Side-chain replacements in a minibinder against an NLP/P60 family protein

The target is an NLP/P60 family protein from Blattabacterium.

Target sequence: MFTPYRYGGKTKTGIDCSAFIKNVFASYKISLPRISYHQAKKGFFVPKEQIEKGDLLFFATGTSKKINHVGMVIHVSPNNIFFIHASTSNGVIISQLYQKYWNHRFIMARRILYSS

Starting binder sequence: MSERLERLMRAFSGEQPERYQAAAAVVFIRLFSEFFEAMEGRDPEEVRRKFQDAFIEVFADVLEEAAREGLSPEELARRFEEKFERRLEELARQ

The predicted pose of the binder on its target:
């Protein structure tokens, strides 16, 4: 959406997607770690059935099950969960969690923000 | 469109592209829910595609204007939000 090539990783590394998420949360005055794997340890676990707008979704897009990708939920409907994320090939885009590609690679959801 | 946006974003990379990305993302997140609700009953994938295509088109246009006119990040964000919201309202009426 913005660009498929980001400085800092310039390619399909988790650095670009996690940098995007860090910057979004910084706009809400919330500091997150730079790396998606460390972001995955923040907040609390959210069961897939309880995912809400603002939750983070973590994925393993490589050949291992190690988390290397992150997006943020922007809309939940009965049959769809939409998330925004930085993609190396298409920049910032919206994807659906239940689309085969993302559903297969989904590892877990975390909620960073709650009323405080 | 994607290639146009890539070229334009590359031209702005030295002006703290992270700030532009964050500002655009906040607007994007807010407007997506409003647009999806306004398009209730439509195919969700069509709604997502229309939103994403409109975002790419409007953001590319505003970036081109910013390069030509020398807009600050704040001026760019304000103009983008105004134009994008107007475009989404038009799409929702179709």
């Amino acid at each position: 959406m913005f660009t498929p090539y980001r400085y800092g990783g310039k390619t399909k590394t988790g650095i670009d997607c996690s940098a995007f998420i860090k910057n979004v949360f910084a706009s809400y005055k919330i500091s997150l770690p730079r790396i998606s794997y460390h972001q995955a340890k923040k907040g609390f676990f959210v069961p897939k059935e309880q995912i809400e707008k603002g939750d983070l979704l973590f994925f393993a897009t490589g050949t291992s099950k190690k988390i290397n990708h992150v997006g943020m939920v922007i809309h939940v409907s009965p049959n769809n969960i939409f998330f925004i994320h930085a993609s190396t090939s298409n920049g910032v885009i919206i994807s659906q969690l239940y689309q085969k590609y993302w559903n297969h690679r989904f590892i877990m959801a975390r909620r960073i923000l709650y009323s405080s | 469109m994607s290639e146009r946006l890539e070229r334009l974003m590359r031209a702005f990379s030295g002006e703290q592209p992270e700030r532009y990305q964050a500002a655009a993302a906040v607007v994007f997140i807010r407007l997506f829910s409003e647009f999806f609700e306004a398009m209730e009953g439509r195919d969700p994938e069509e709604v997502r595609r229309k939103f994403q295509d409109a975002f790419i088109e409007v953001f590319a246009d505003v970036l081109e204007e910013a390069a030509r006119e020398g807009l600050s990040p704040e001026e760019l964000a304000r103009r983008f939000e105004e134009k994008f919201e107007r475009r989404l309202e038009e799409l929702a009426r179709q």

All structures and binding effects described here are computed rather than measured, and they could be mistaken.

Trial 1 makes the replacement A25M in the binder's second helix. Against the reference, meaning the best design so far and for now the starting binder, A25M likely ties on predicted binding. Neither version has a reliably placed complex, so no contacts can be compared, and A25 stays.

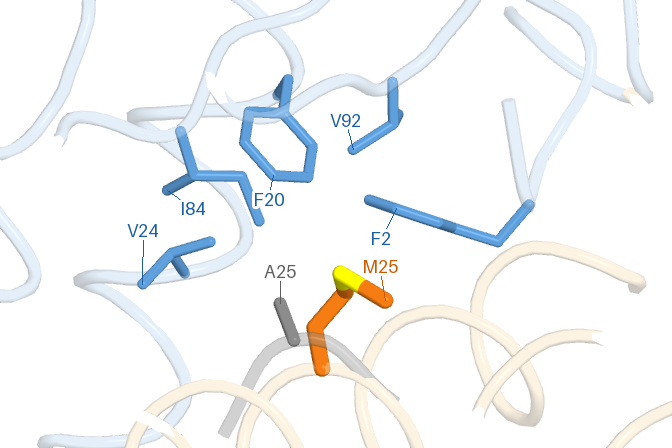
A25M is shown with the old side chain in gray, the new one in orange, and target residues including F20, V24 and I84 in blue. Each close-up shows one of several predicted models, with close polar atoms joined by dashes; some don't hold up in repeat predictions, and the text doesn't count them.

Trial 2 makes E45K in the third helix, which may render the binder less potent than the reference in predicted binding. The replacement reverses a charge, but with both poses uncertain, contacts cannot explain the loss. It is dropped.

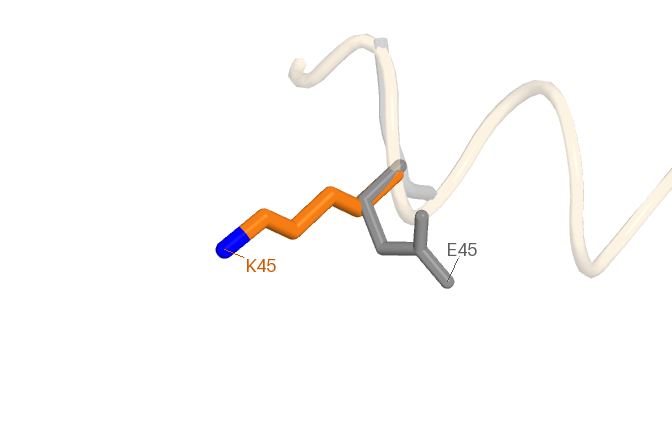
E45K is shown with the old binder laid onto the new pose and no target residue near enough to draw.

Trial 3 pairs F28Y in the second helix with Q52L in the third. Against the reference, this variant loses on predicted affinity. One replacement adds a hydroxyl to a ring and the other removes a polar amide, but neither can be blamed individually. Docking remains unresolved, and neither is kept.

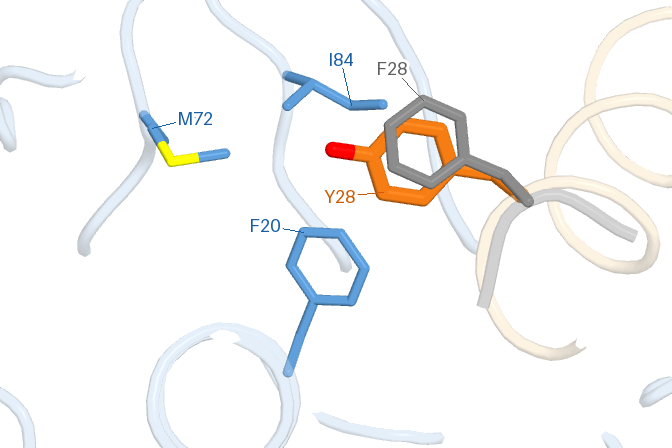
F28Y is shown near target F20, M72 and I84, with the old binder superimposed on the new pose.

Trial 4 sets F51D and I56L, both in the third helix, against the reference: binding is predicted to be weaker. Trading an aromatic ring for a charge is the more drastic change, although there is no dependable pose in which to judge it. Both are discarded.

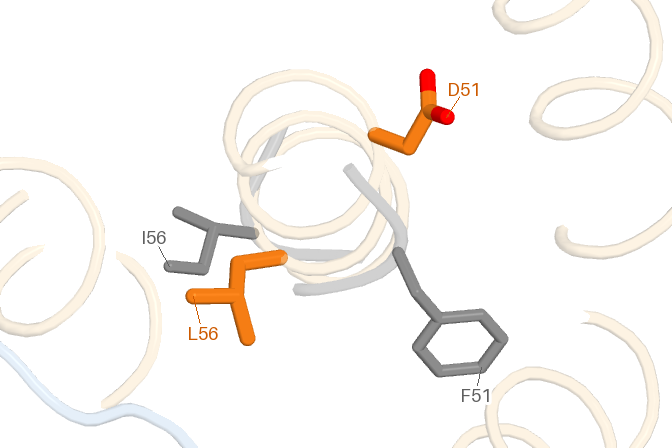
F51D and I56L are shown with the old binder overlaid on the new pose and no target residue within drawing range.

Trial 5 combines Q21V and F32M in the second helix. Against the reference, the pair likely loses on modelled binding. Valine is less suited to a helix than glutamine, and methionine lacks a flat ring, but the uncertain complex leaves the cause open. The reference stands.

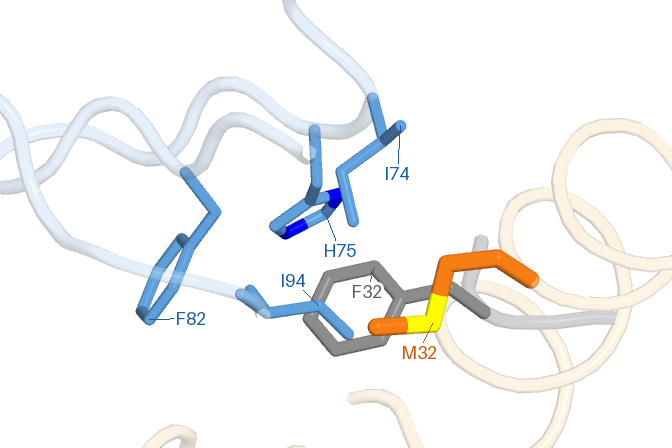
F32M is shown with target I74, H75, F82 and I94.

Trial 6 makes Q21W and Q52L, which are predicted to leave the binder less potent at binding than the reference. Polar side chains on the second and third helices become hydrophobic without settling the binder on a site, so contacts offer no explanation. Neither is retained.

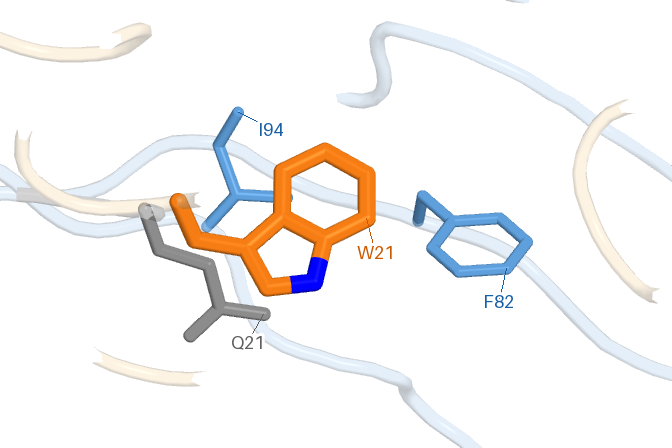
Q21W is shown near target F82 and I94, with the old binder laid onto the new pose.

Trial 7 joins S33K in the second helix to E45L in the third. Against the reference, the variant loses on computed affinity and is set aside. Like E45K, it makes the binder more positive, but without a trustworthy pose any role for charge is conjecture.

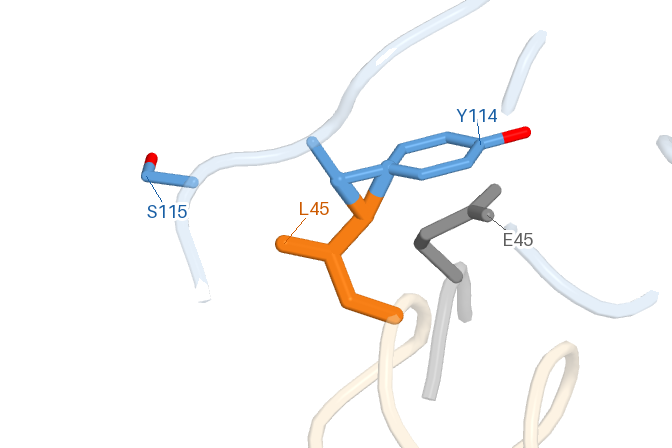
E45L is shown near target Y114 and S115, with the old binder superimposed on the new pose.

Trial 8 compares E18L, in the second helix, with the reference: predicted binding is stronger. The binder now adopts a well-defined pose, with its L18 resting against target I15 and the helical residues A19 and N23. A carboxylate is costly to bury, so leucine plausibly suits this partly nonpolar patch better than glutamate. E18L is carried forward into the new reference.

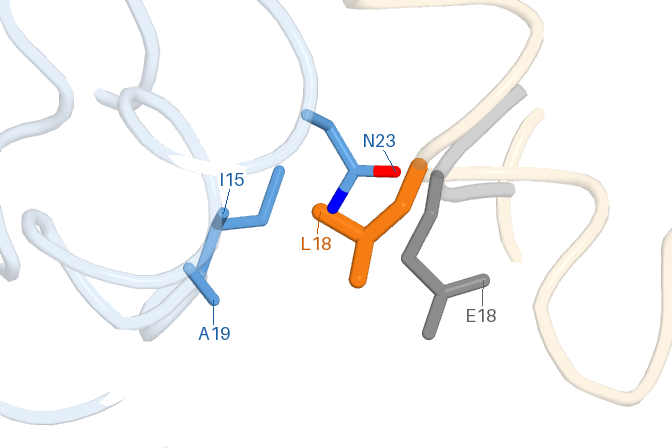
E18L is shown with target I15, A19 and N23.

Trial 9 introduces Q21R and R48L. Against the reference, they likely lose on predicted binding. Beforehand, binder Q21 lies against target I15, while binder R48, in the third helix, lies along target strand residues F82 and I94 and hydrogen bonds to the I94 backbone. Afterwards the pose is uncertain. A leucine side chain cannot make that bond, which may contribute, though the two effects are not separated. Both are rejected.

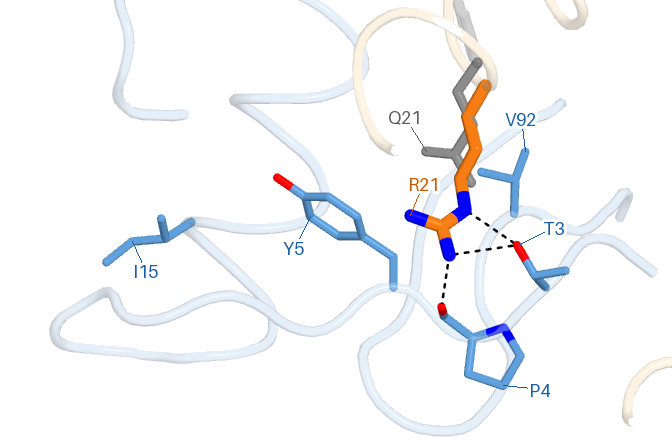
Q21R is shown with target residues including Y5, I15 and V92.

Trial 10 makes A25W, which may render the binder far less potent than the reference in modelled binding. The methyl group of binder A25 sits against F20 on a target helix, and with tryptophan there the binder no longer docks reliably. The helices probably approach too closely to admit an indole ring. Alanine stays.

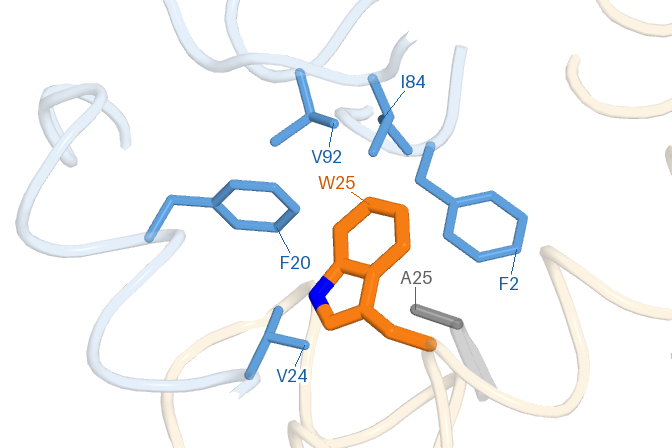
A25W is shown with target F2, F20, V24, I84 and V92.

Trial 11 pairs E6R in the first helix with I56N in the third. Against the reference, the variant wins on predicted affinity by a wide margin. Binder E6 only grazes target T13, and R6 likewise grazes target S89. Binder I56 has no lasting target contact, whereas N56 brushes target V92. Elsewhere, binder Q21 gains packing against V92. These modest changes do not account for so large a gain, and neither replacement can take the credit alone. Both join E18L in the reference.

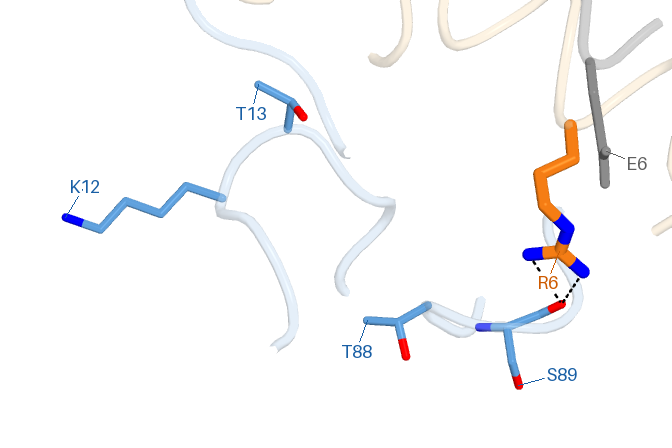
E6R is shown with target K12, T13, T88 and S89.

Trial 12 sets A25L against the reference: binding is expected to be far weaker. Leucine still meets target F20, but binder M1 loses its packing with target G91, and binder L18 loses target A19. A new hydrogen bond from binder E45 to target Q99 does not compensate, and A25 is kept. As with tryptophan, extra bulk seems to disturb a close fit. The earlier tie for A25M is compatible with this, since that binder had no settled fit to disturb.

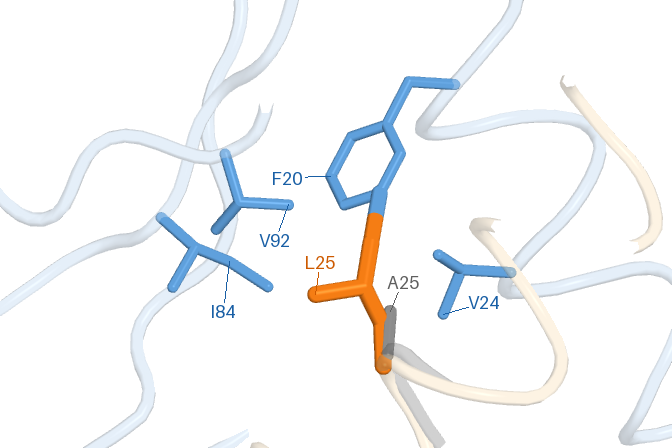
A25L is shown with target F20, V24, I84 and V92.

Trial 13 makes F36L in the second helix. Against the reference, it likely ties on computed binding. Leucine covers target strand residues H75 and F82 as phenylalanine does, and binder E45 again picks up a hydrogen bond to target Q99. Hydrophobic contact appears sufficient here without an aromatic ring. The reference keeps F36.

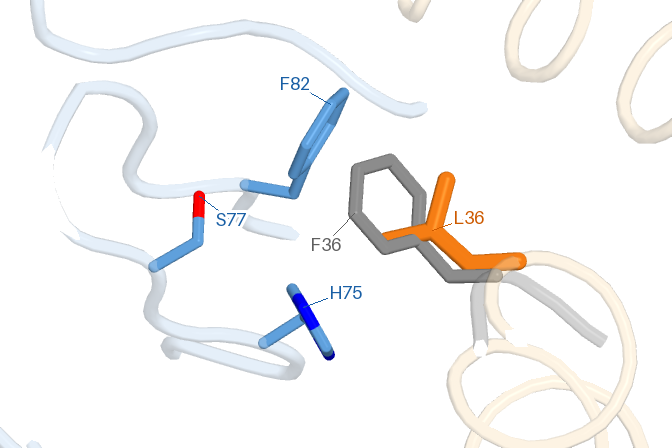
F36L is shown with target H75, S77 and F82.

Trial 14 makes F28A in the second helix, which is predicted to render the binder far more potent at binding than the reference. Binder F28 presses against target strand residues I74, I84 and I94, whereas A28 only just reaches I84. Meanwhile, binder P44 comes to rest on target N80. The ring may have been too bulky to let the surrounding surfaces seat well, a reading consistent with the loss for the pair containing F28Y. A side chain with many contacts is thus not necessarily a helpful one. F28A enters the reference.

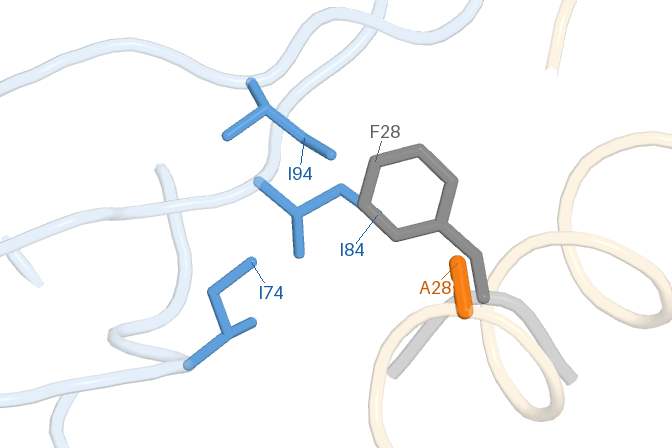
F28A is shown with target I74, I84 and I94.

Trial 15 introduces Q21L. Against the reference, the variant ties on predicted affinity. Binder Q21 already lies against target F20 and V92, and leucine keeps these while reaching target loop residues T88 and G91. The wider hydrophobic contact brings no evident benefit, so glutamine remains.

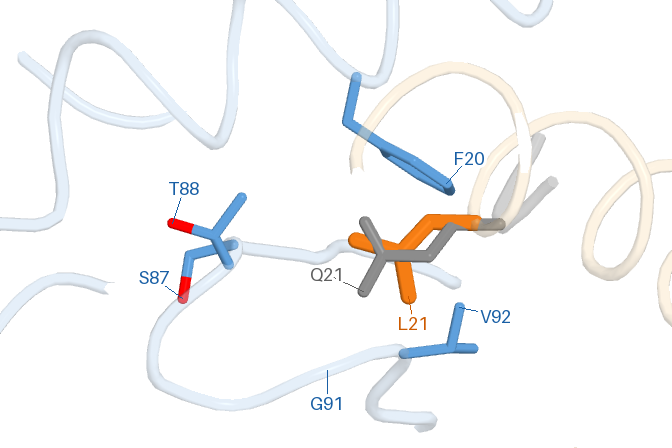
Q21L is shown with target F20, S87, T88, G91 and V92.

Trial 16 compares L18P plus E45D with the reference: modelled binding is equivalent. Binder L18 nestles against target A19, F20 and N23, while proline only skims A19 and N23. Binder D45 keeps the hydrogen bond that E45 makes to target Q96 and adds another to Q99. The effects may offset each other, or the benefit of E18L may owe more to removing glutamate than to adding leucine. Neither replacement is adopted.

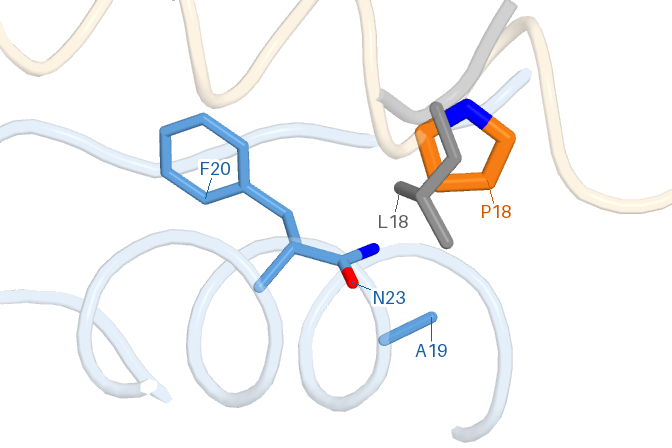
L18P is shown with target A19, F20 and N23.

Trial 17 combines Q21M and F36L. Against the reference, the pair likely ties on predicted binding. Binder M21 retains target F20 and V92 and extends to I15 and G91, while binder L36 preserves the contacts with target H75 and F82. This agrees with the tolerance that both positions show singly, and the reference is unchanged.

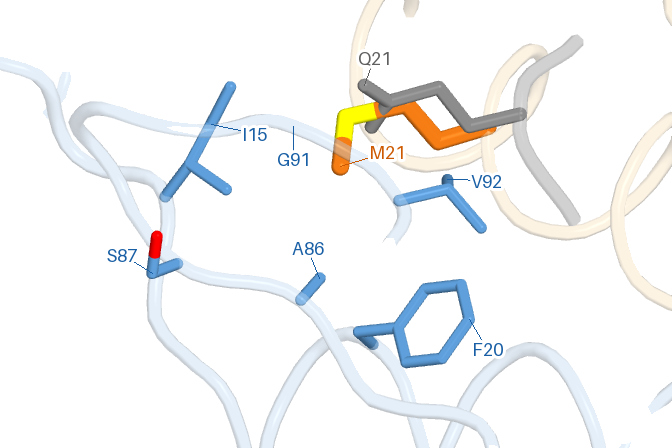
Q21M is shown with target residues including I15, F20, G91 and V92.

Trial 18 makes S33D, which may leave the binder about as potent as the reference in computed binding. Binder S33 hydrogen bonds to target H75, and aspartate keeps that bond while forming a salt bridge with target loop residue K53. The cost of stripping water from the charges may cancel their attraction. Serine stays.

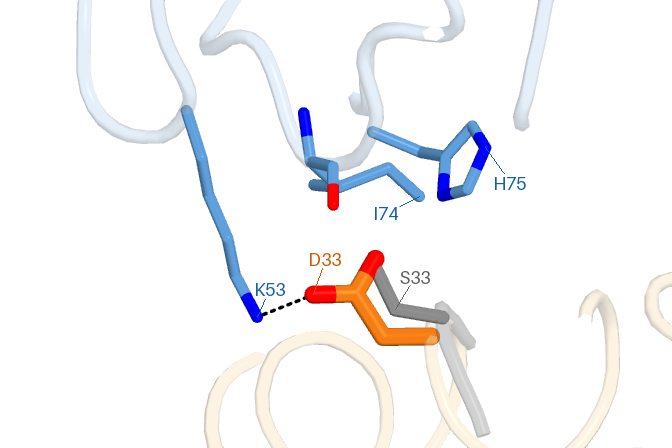
S33D is shown with target K53, I74 and H75.

The best design in the series is the variant from trial 14, carrying E6R, E18L, F28A and I56N. It ranks far above the starting binder in predicted binding, and its interface is modelled with confidence.

Final binder sequence: MSERLRRLMRAFSGEQPLRYQAAAAVVAIRLFSEFFEAMEGRDPEEVRRKFQDAFNEVFADVLEEAAREGLSPEELARRFEEKFERRLEELARQ

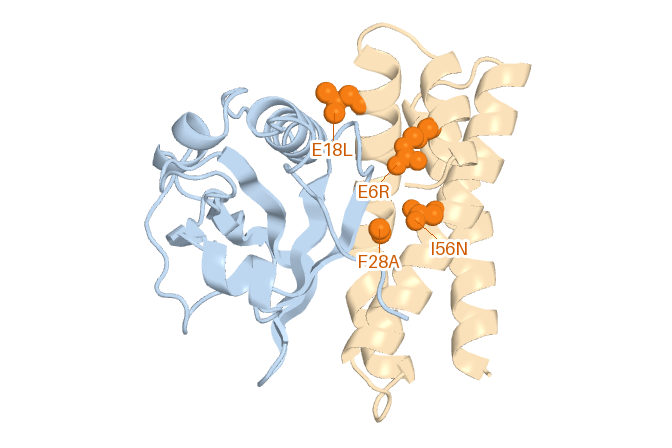
The whole final complex is shown with the target in pale blue, the binder in pale orange, and the side chains changed by E6R, E18L, F28A and I56N as orange spheres.

The predictions favor a binder whose second helix lies close to the target, with small side chains at its center. Alanine is preferred at binder position 25, facing target F20, and at position 28, beside target I84. Against the target helix bearing A19, F20 and N23, binder position 18 does better with a nonpolar residue than with glutamate. Binder position 21 accepts glutamine, leucine or methionine, and position 36 accepts phenylalanine or leucine. Binder R6 and N56 are favored as a pair, for reasons their contacts leave unclear.

Across the target's strands, the modelled interface rests on hydrophobic binder residues: I29 against target M72, I74 and I84, F32 against I74, H75, F82 and I94, F51 against I94, and F55 against V92. Binder R48 and Q52 add hydrogen bonds to the target backbone, both at I94 and Q52 also at V92. None of these binder residues is varied alone, so their individual importance is inferred. Nearby, serine or aspartate at binder position 33 bonds to target H75, and an acidic residue at position 45 bonds to target Q96.

The predictions argue against bulk at binder positions 25 and 28 and, more tentatively, against losing the acid at 45 or replacing F32, R48, F51 or Q52. Overall, they favor a close, uncrowded fit over simply adding contacts.